Substitutions in a minibinder against a Knr4/Smi1-like protein

Target, a Knr4/Smi1-like domain-containing protein from Actinoplanes: MNEGLADALREWSGWLGRVGAPVASSLRPGRSPEEITAVLGADLPASVLTWFSWCDGVEDAPGQTIGDCWVIPGYWPVALAETRLDWSVEVPYPRWVPLLRDGGADLYVAAWSAAGDEPVVVSLLDPGQPVVEFDSIAELVAVTNGCFARAVYAVDESGLLDVIDAAGYDAVYEEVTGRPAT

Starting design, a 92-residue minibinder: MKEFYEKVEKEKAKVNPAAQKAVNEALKIIEKVEDQEELIKQVGQLLHSLFKYIPDFKNLPHKEYKAIRRLVWKVVKLYQKAVNAEKAKAAQ

Structure prediction before any mutation:
């Protein structure tokens, strides 16, 4: 388990509630390390274990519109059971697990080469090329929390969690990662 | 449903022609697909095929590509809200 990442993930859940994101009341509880390893195998990076210990996807609700499940603009968490589906994607790493999905075929995945590596986060926006968008799960979460804290992410008048300040996103991304947003 | 189309036209007026084209293709799907699960599947397939509708797709910045996809999903959400509102009126 990664205690710093666990704290950051709890902060993310708190932000969803504070901004009034519909998903805040629908996040399914995370799973035990035993359940996670039973599905994903042994020798997982600590951050992957921490992620699925935080959240096991989103509970369906009657009348739920697309976007009611979003935890960042465009995406919702993949449930542990769904990680074993055939996603029909090509990830240029030997090991990977989906973290976030959209309504179509897009994924954010944690990807790594060897046991003990810190996974990168790769965005797979079909049919675009894979992009290493974050150097770690912690980096993804830090950018996310920064975007909530600076009101870059907000719920708009239609009830959609959206990017309301594109320049603000670039600033948060660069501050957290030390790299230019693209 | 008049309100839905008015909201969509407002969103289209804010965006470039590539994004407008993507929204128009999503509307074609919305107008012929009644089942919500099938609607989402077909809109997802539209987003997979965006290169057909966006000139110079290979040079589109990653964040602009994501913004177009979010806009298409916003149109789907606006439609779903309109459908839910009509069901609520009918149930009274």

The target site combined nonpolar surfaces (Ile66, Trp70, Leu125, Leu160) with acidic residues (Asp102, Asp106, Glu133, Asp156, Asp162). The binder met it mainly through helix 4, with some help from helix 3. All structures and binding outcomes here were computed, and none was measured. Each mutant was made from and compared with the parent, meaning the best design up to that point.

The I40V/Q80F mutant changed Ile40 in helix 3, which lay against target Gly103, and Gln80 in helix 4, which touched target Thr65 and Ile66 and hydrogen-bonded to the latter's backbone. It was predicted to be a much weaker binder and was dropped. No reliable pose emerged, so its contacts could not be read. Phenylalanine cannot make glutamine's hydrogen bond, but either substitution could have contributed.

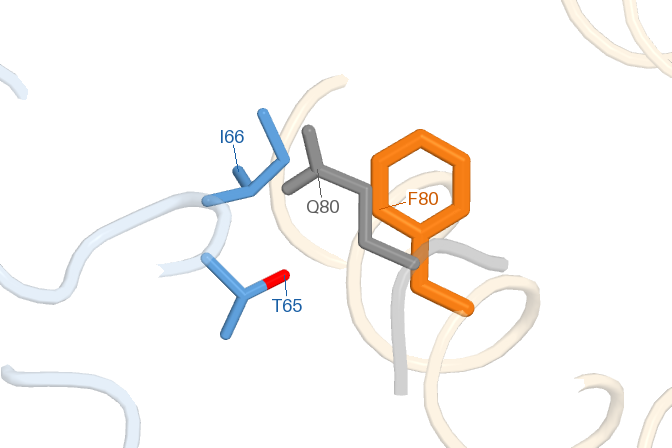
Q80F beside target Thr65 and Ile66, with the old side chain gray, the new one orange and target residues blue. Here and below, any dashes link polar atoms that lie close in one sampled model; some don't hold up in repeat predictions, and the text doesn't count them.

R69K replaced a helix 4 arginine that formed a salt bridge with target Asp106 and a hydrogen bond to the backbone of target Asp126. In the model it strongly favored complex formation, and it became the parent. Lysine kept both interactions and also packed against Asp106. Elsewhere, binder Arg70 reached target Trp70, while binder Trp73 and Asn84 lost hydrogen bonds. The smaller lysine head group may have fitted this acidic spot better than a broad guanidinium while supplying the same charge.

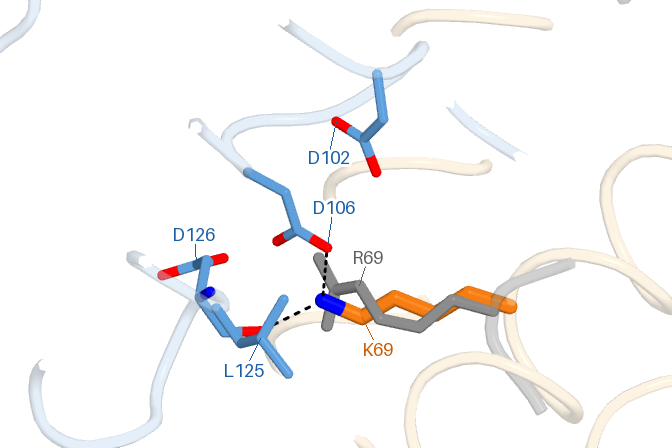
R69K with target Asp102, Asp106, Leu125 and Asp126.

I40F/Q80M altered Ile40, now resting on target Ile66, and Gln80, still bonded to that residue's backbone. The pair seemed to hurt predicted binding badly and was not kept. Phe40 covered target Thr65 and Ile66, whereas Met80 touched only Thr65, and binder Lys69 lost its bond to target Asp126. Added nonpolar contact perhaps could not repay the lost hydrogen bonds, though the substitutions were not separated.

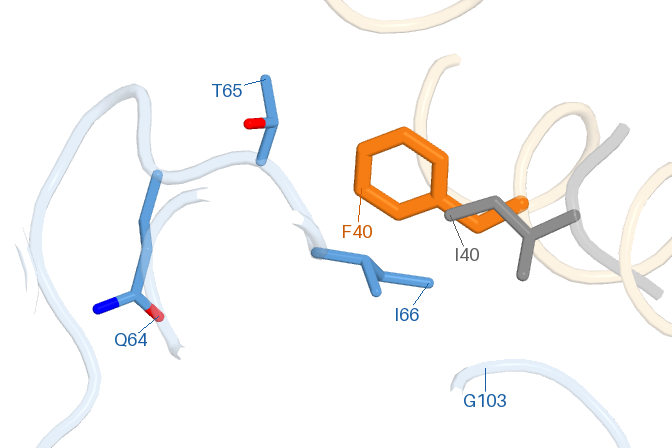
I40F with target Gln64, Thr65, Ile66 and Gly103.

R70E/L78F lay within helix 4. Arg70 had paired with target Asp162 and leaned on target Trp70, Pro73, Gly74 and Val163, while Leu78 only grazed target Ser158. Recognition of the target was predicted to deteriorate sharply, and the parent stayed. The mutant could not be placed with confidence. Repulsion between Glu70 and the target's Asp162 was a plausible cause, but the bulkier Phe78 could not be excluded.

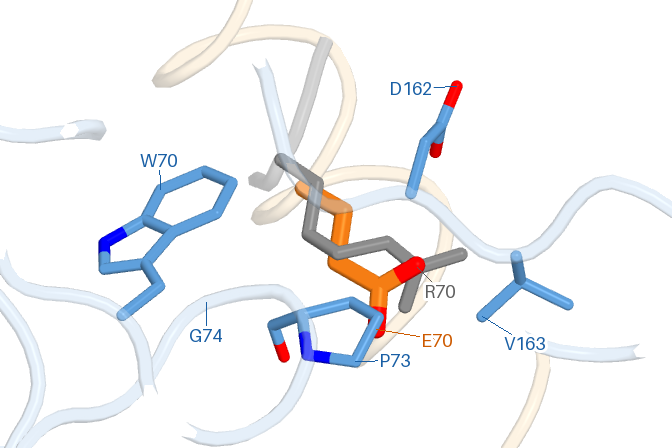
R70E with target Trp70, Pro73, Gly74, Asp162 and Val163.

Y65I/R70M changed the same arginine along with Tyr65, which sat in helix 4 against target Leu125 and Asp126. As modelled, it looked like a worse binder than the parent and was set aside. Ile65 retained only Leu125, and Met70 lay against target Trp70, Pro73 and Asp162 without a salt bridge. Reduced packing at either position, or the missing charge, may have been responsible.

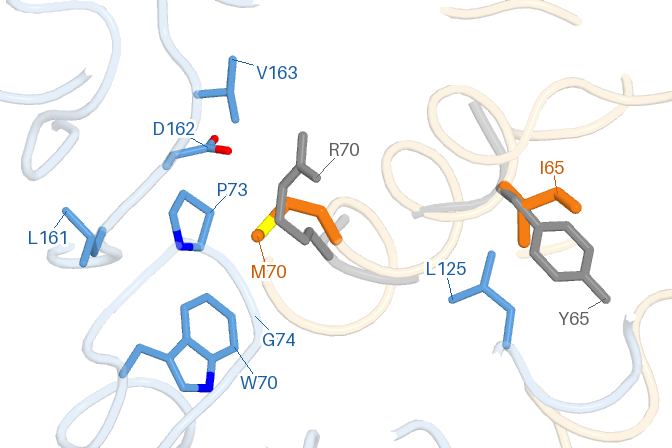
Y65I/R70M with target Trp70, Pro73, Leu125 and Asp162.

H62G/K66F replaced neighbors on helix 4. His62 had hydrogen-bonded to target Ser123 and touched Leu125 and Val131; Lys66 had bonded to target Tyr108, touched Leu125 and paired with Glu133. Predicted affinity was severely compromised, and the mutant was dropped. Gly62 made no lasting contact, and Phe66 settled on target Tyr75 and Leu125. The lost polar interactions and glycine's helix-loosening effect were both possible causes.

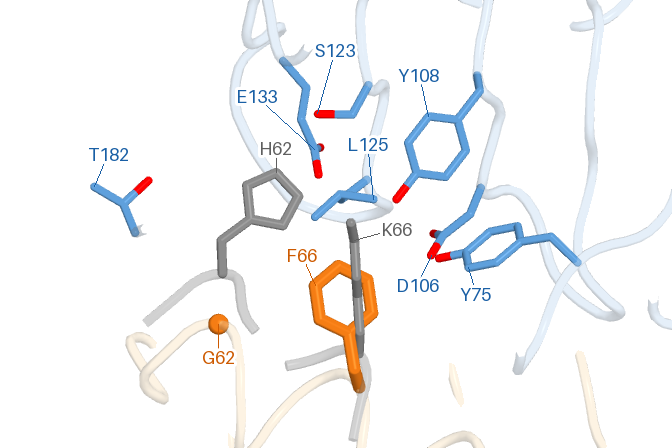
H62G/K66F with target Tyr75, Tyr108, Ser123, Leu125 and Glu133.

R70P changed only Arg70, the partner of target Asp162. This mutant was computed to be far weaker toward the target, so the parent remained. Pro70 touched target Trp70 and Gly74 but gave up the salt bridge and the contacts with Pro73 and Val163. Proline also lacks the amide hydrogen that a helix relies on, so it probably strained the main binding helix.

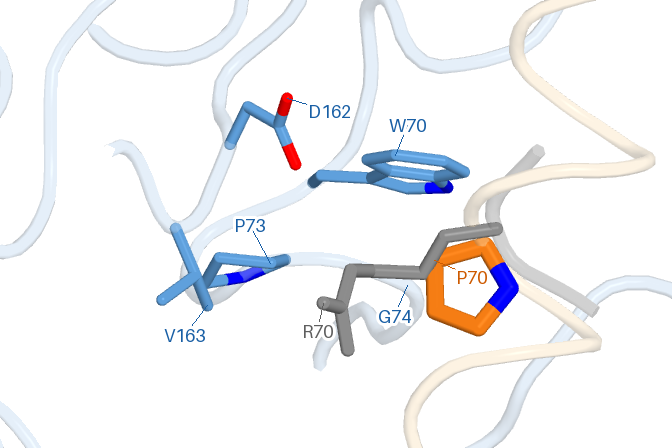
R70P with target Trp70, Pro73, Gly74, Asp162 and Val163.

K74T replaced a helix 4 lysine that bridged target Asp156 and Asp162 and lay along Leu160. It was predicted to disfavor complex formation strongly and was discarded. Thr74 kept only the Leu160 contact, and binder Val76 left target Ile66. The lost salt bridges may have mattered, but so may threonine's shape, since its branch near the backbone suits helices poorly.

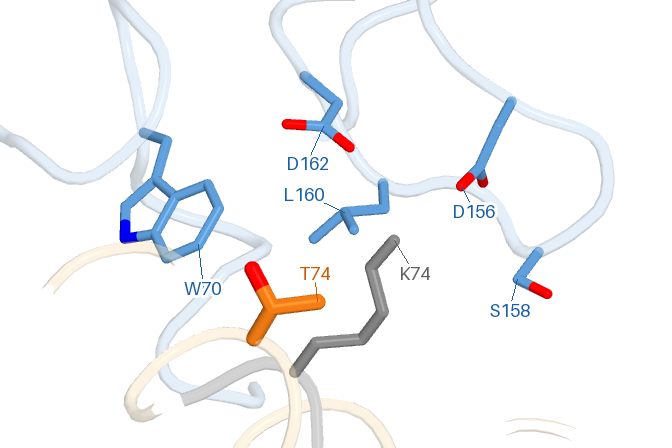
K74T with target Trp70, Asp156, Leu160 and Asp162.

Q80Y exchanged the glutamine that engaged target Thr65 and the Ile66 backbone. It seemed to do great harm to modelled binding and was not retained. Tyr80 found no stable contact with the target. This single substitution suggested that the spot suited a slim amide able to bond to the backbone, consistent with the paired mutants carrying phenylalanine or methionine there.

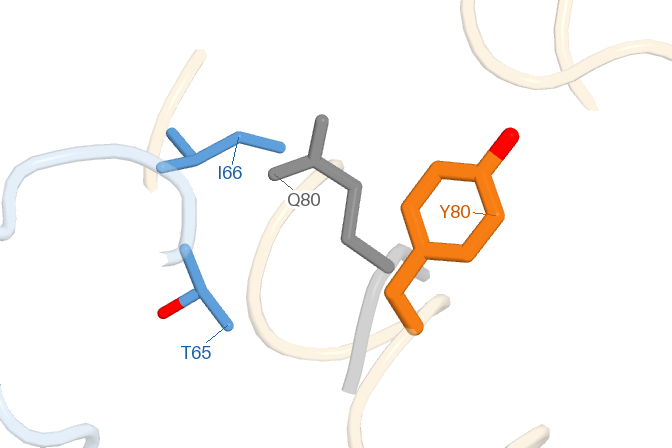
Q80Y with target Thr65 and Ile66.

K77A/K81Q replaced two helix 4 lysines. Lys77 had hydrogen-bonded to target Thr65 and the Ile66 backbone, paired with Asp68 and touched Ile66, Gly159 and Leu160; Lys81 had bonded to the backbone of target Ser158. Recognition was predicted to improve, and the mutant became the parent, with R69K retained. Ala77 touched only Leu160, while Gln81 kept the backbone bond and added packing on Leu160. The contacts did not readily explain a gain after such losses. Alanine's helix preference or glutamine's fit might have helped, but neither was tested alone.

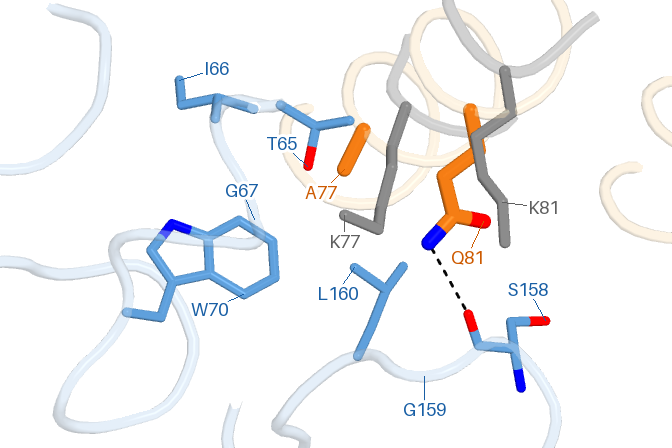
K77A/K81Q with target Thr65, Ile66, Ser158 and Leu160.

K7R changed a helix 1 lysine that only brushed target Ser158. In the prediction it looked neither better nor worse than the parent, which was kept. Arg7 formed a salt bridge with target Glu157 and a hydrogen bond to Ser158. These bonds at the rim may have earned little more than the cost of displacing water and ordering a long side chain.

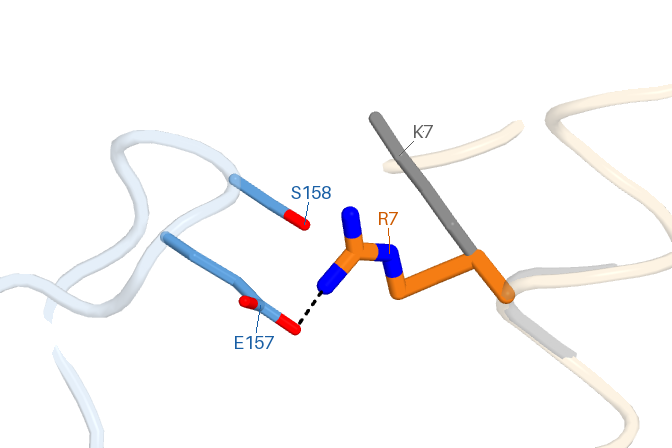
K7R with target Glu157 and Ser158.

K63Q replaced a helix 4 lysine that paired with target Asp170 and met target Thr182 through packing and a backbone hydrogen bond. Expected affinity was essentially unaltered, and the substitution was not adopted. Gln63 rested on target Tyr169 instead, while binder His62 took over the Thr182 contacts and bonded to target Glu133, which may have offset the loss.

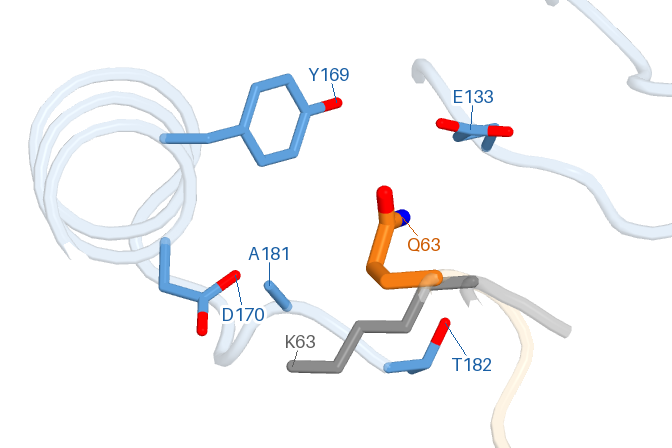
K63Q with target Glu133, Tyr169, Asp170 and Thr182.

H62K/Y65R changed His62, on target Ser123, Leu125 and Val131, and Tyr65, which now touched target Leu125 and Pro127 and bonded to the backbone of Asp126 and Pro127. The mutant was predicted to bind about as strongly as the parent and did not replace it. Lys62 paired with target Glu133 and touched Thr182, and Arg65 kept Leu125. New salt bridges, including binder Arg70 with target Asp162, possibly balanced the lost hydrogen bonds.

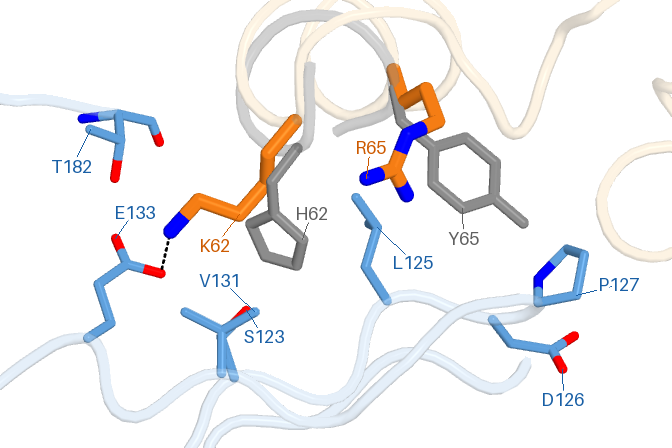
H62K/Y65R with target Ser123, Leu125, Pro127, Glu133 and Thr182.

Y65A/K74D altered that tyrosine and Lys74, the partner of target Asp156 and Asp162. Computed complex formation seemed largely unaffected, and the parent stood. Ala65 scarcely reached target Leu125, while Asp74 lay on target Trp70 and Leu160, close to the like charge of Asp162. New packing of binder Lys52 on target Pro127 and binder Trp73 on target Trp70 may have compensated. In this background position 74 did not need a positive charge, so charge loss alone was a doubtful explanation for K74T.

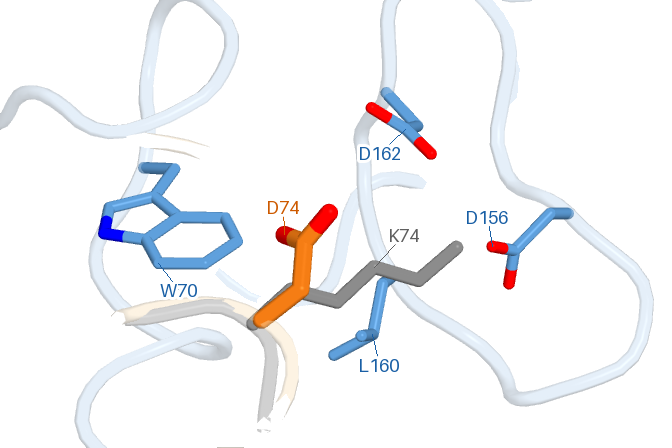
K74D with target Trp70, Asp156, Leu160 and Asp162.

H62N replaced the histidine that bonded to target Ser123 and touched Leu125 and Val131. It seemed roughly neutral for predicted binding and was not carried forward. Asn62 held only Leu125, which suggested that the Ser123 bond was dispensable. The H62G/K66F result thus more likely arose from glycine itself or from the change at position 66.

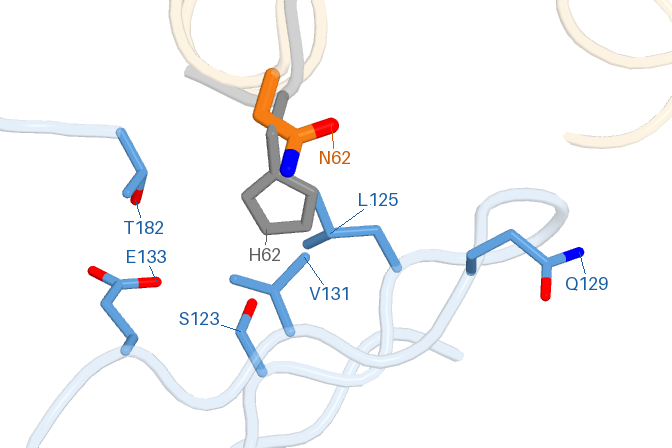
H62N with target Ser123, Leu125 and Val131.

The best design overall carried R69K/K77A/K81Q and was predicted to bind far better than the start, with a confidently modelled interface.

Its sequence: MKEFYEKVEKEKAKVNPAAQKAVNEALKIIEKVEDQEELIKQVGQLLHSLFKYIPDFKNLPHKEYKAIKRLVWKVVALYQQAVNAEKAKAAQ

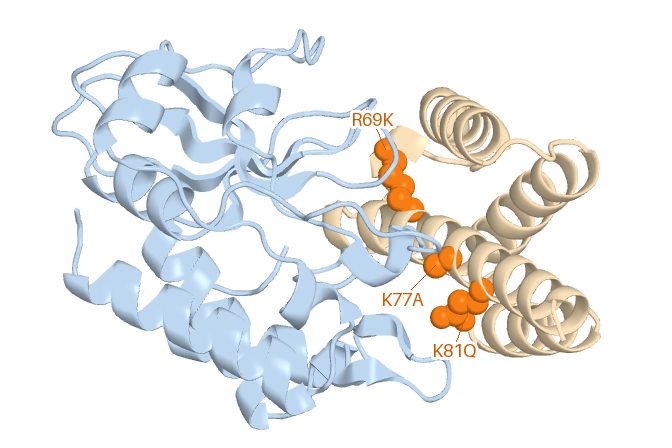
The final complex, with the target pale blue, the binder pale orange and the R69K/K77A/K81Q side chains as orange spheres.

The predictions favored a continuous helix 4 that matched the target's acidic residues and exposed backbone at particular points. The clearest preferences were lysine over arginine at binder position 69, facing target Asp106, and glutamine at 80, facing the backbone of target Ile66. Ala77 and Gln81 were favored as a pair beside target Leu160. Binder Lys66 and Arg70 appeared worth keeping, although the evidence came from paired substitutions or proline. Binder Trp73 lay against target Ile66 and the Asp102 loop but was never varied.

The predictions disfavored proline at binder position 70, threonine at 74 and tyrosine at 80, as well as the pairs placing nonpolar residues at 80, glutamate or methionine at 70, or glycine at 62 with phenylalanine at 66. Lysine suited position 74, though aspartate was tolerated alongside Y65A. Binder positions 7, 62, 63 and 65 accepted some substitutions with little predicted effect, and extra contacts at the rim brought no evident gain.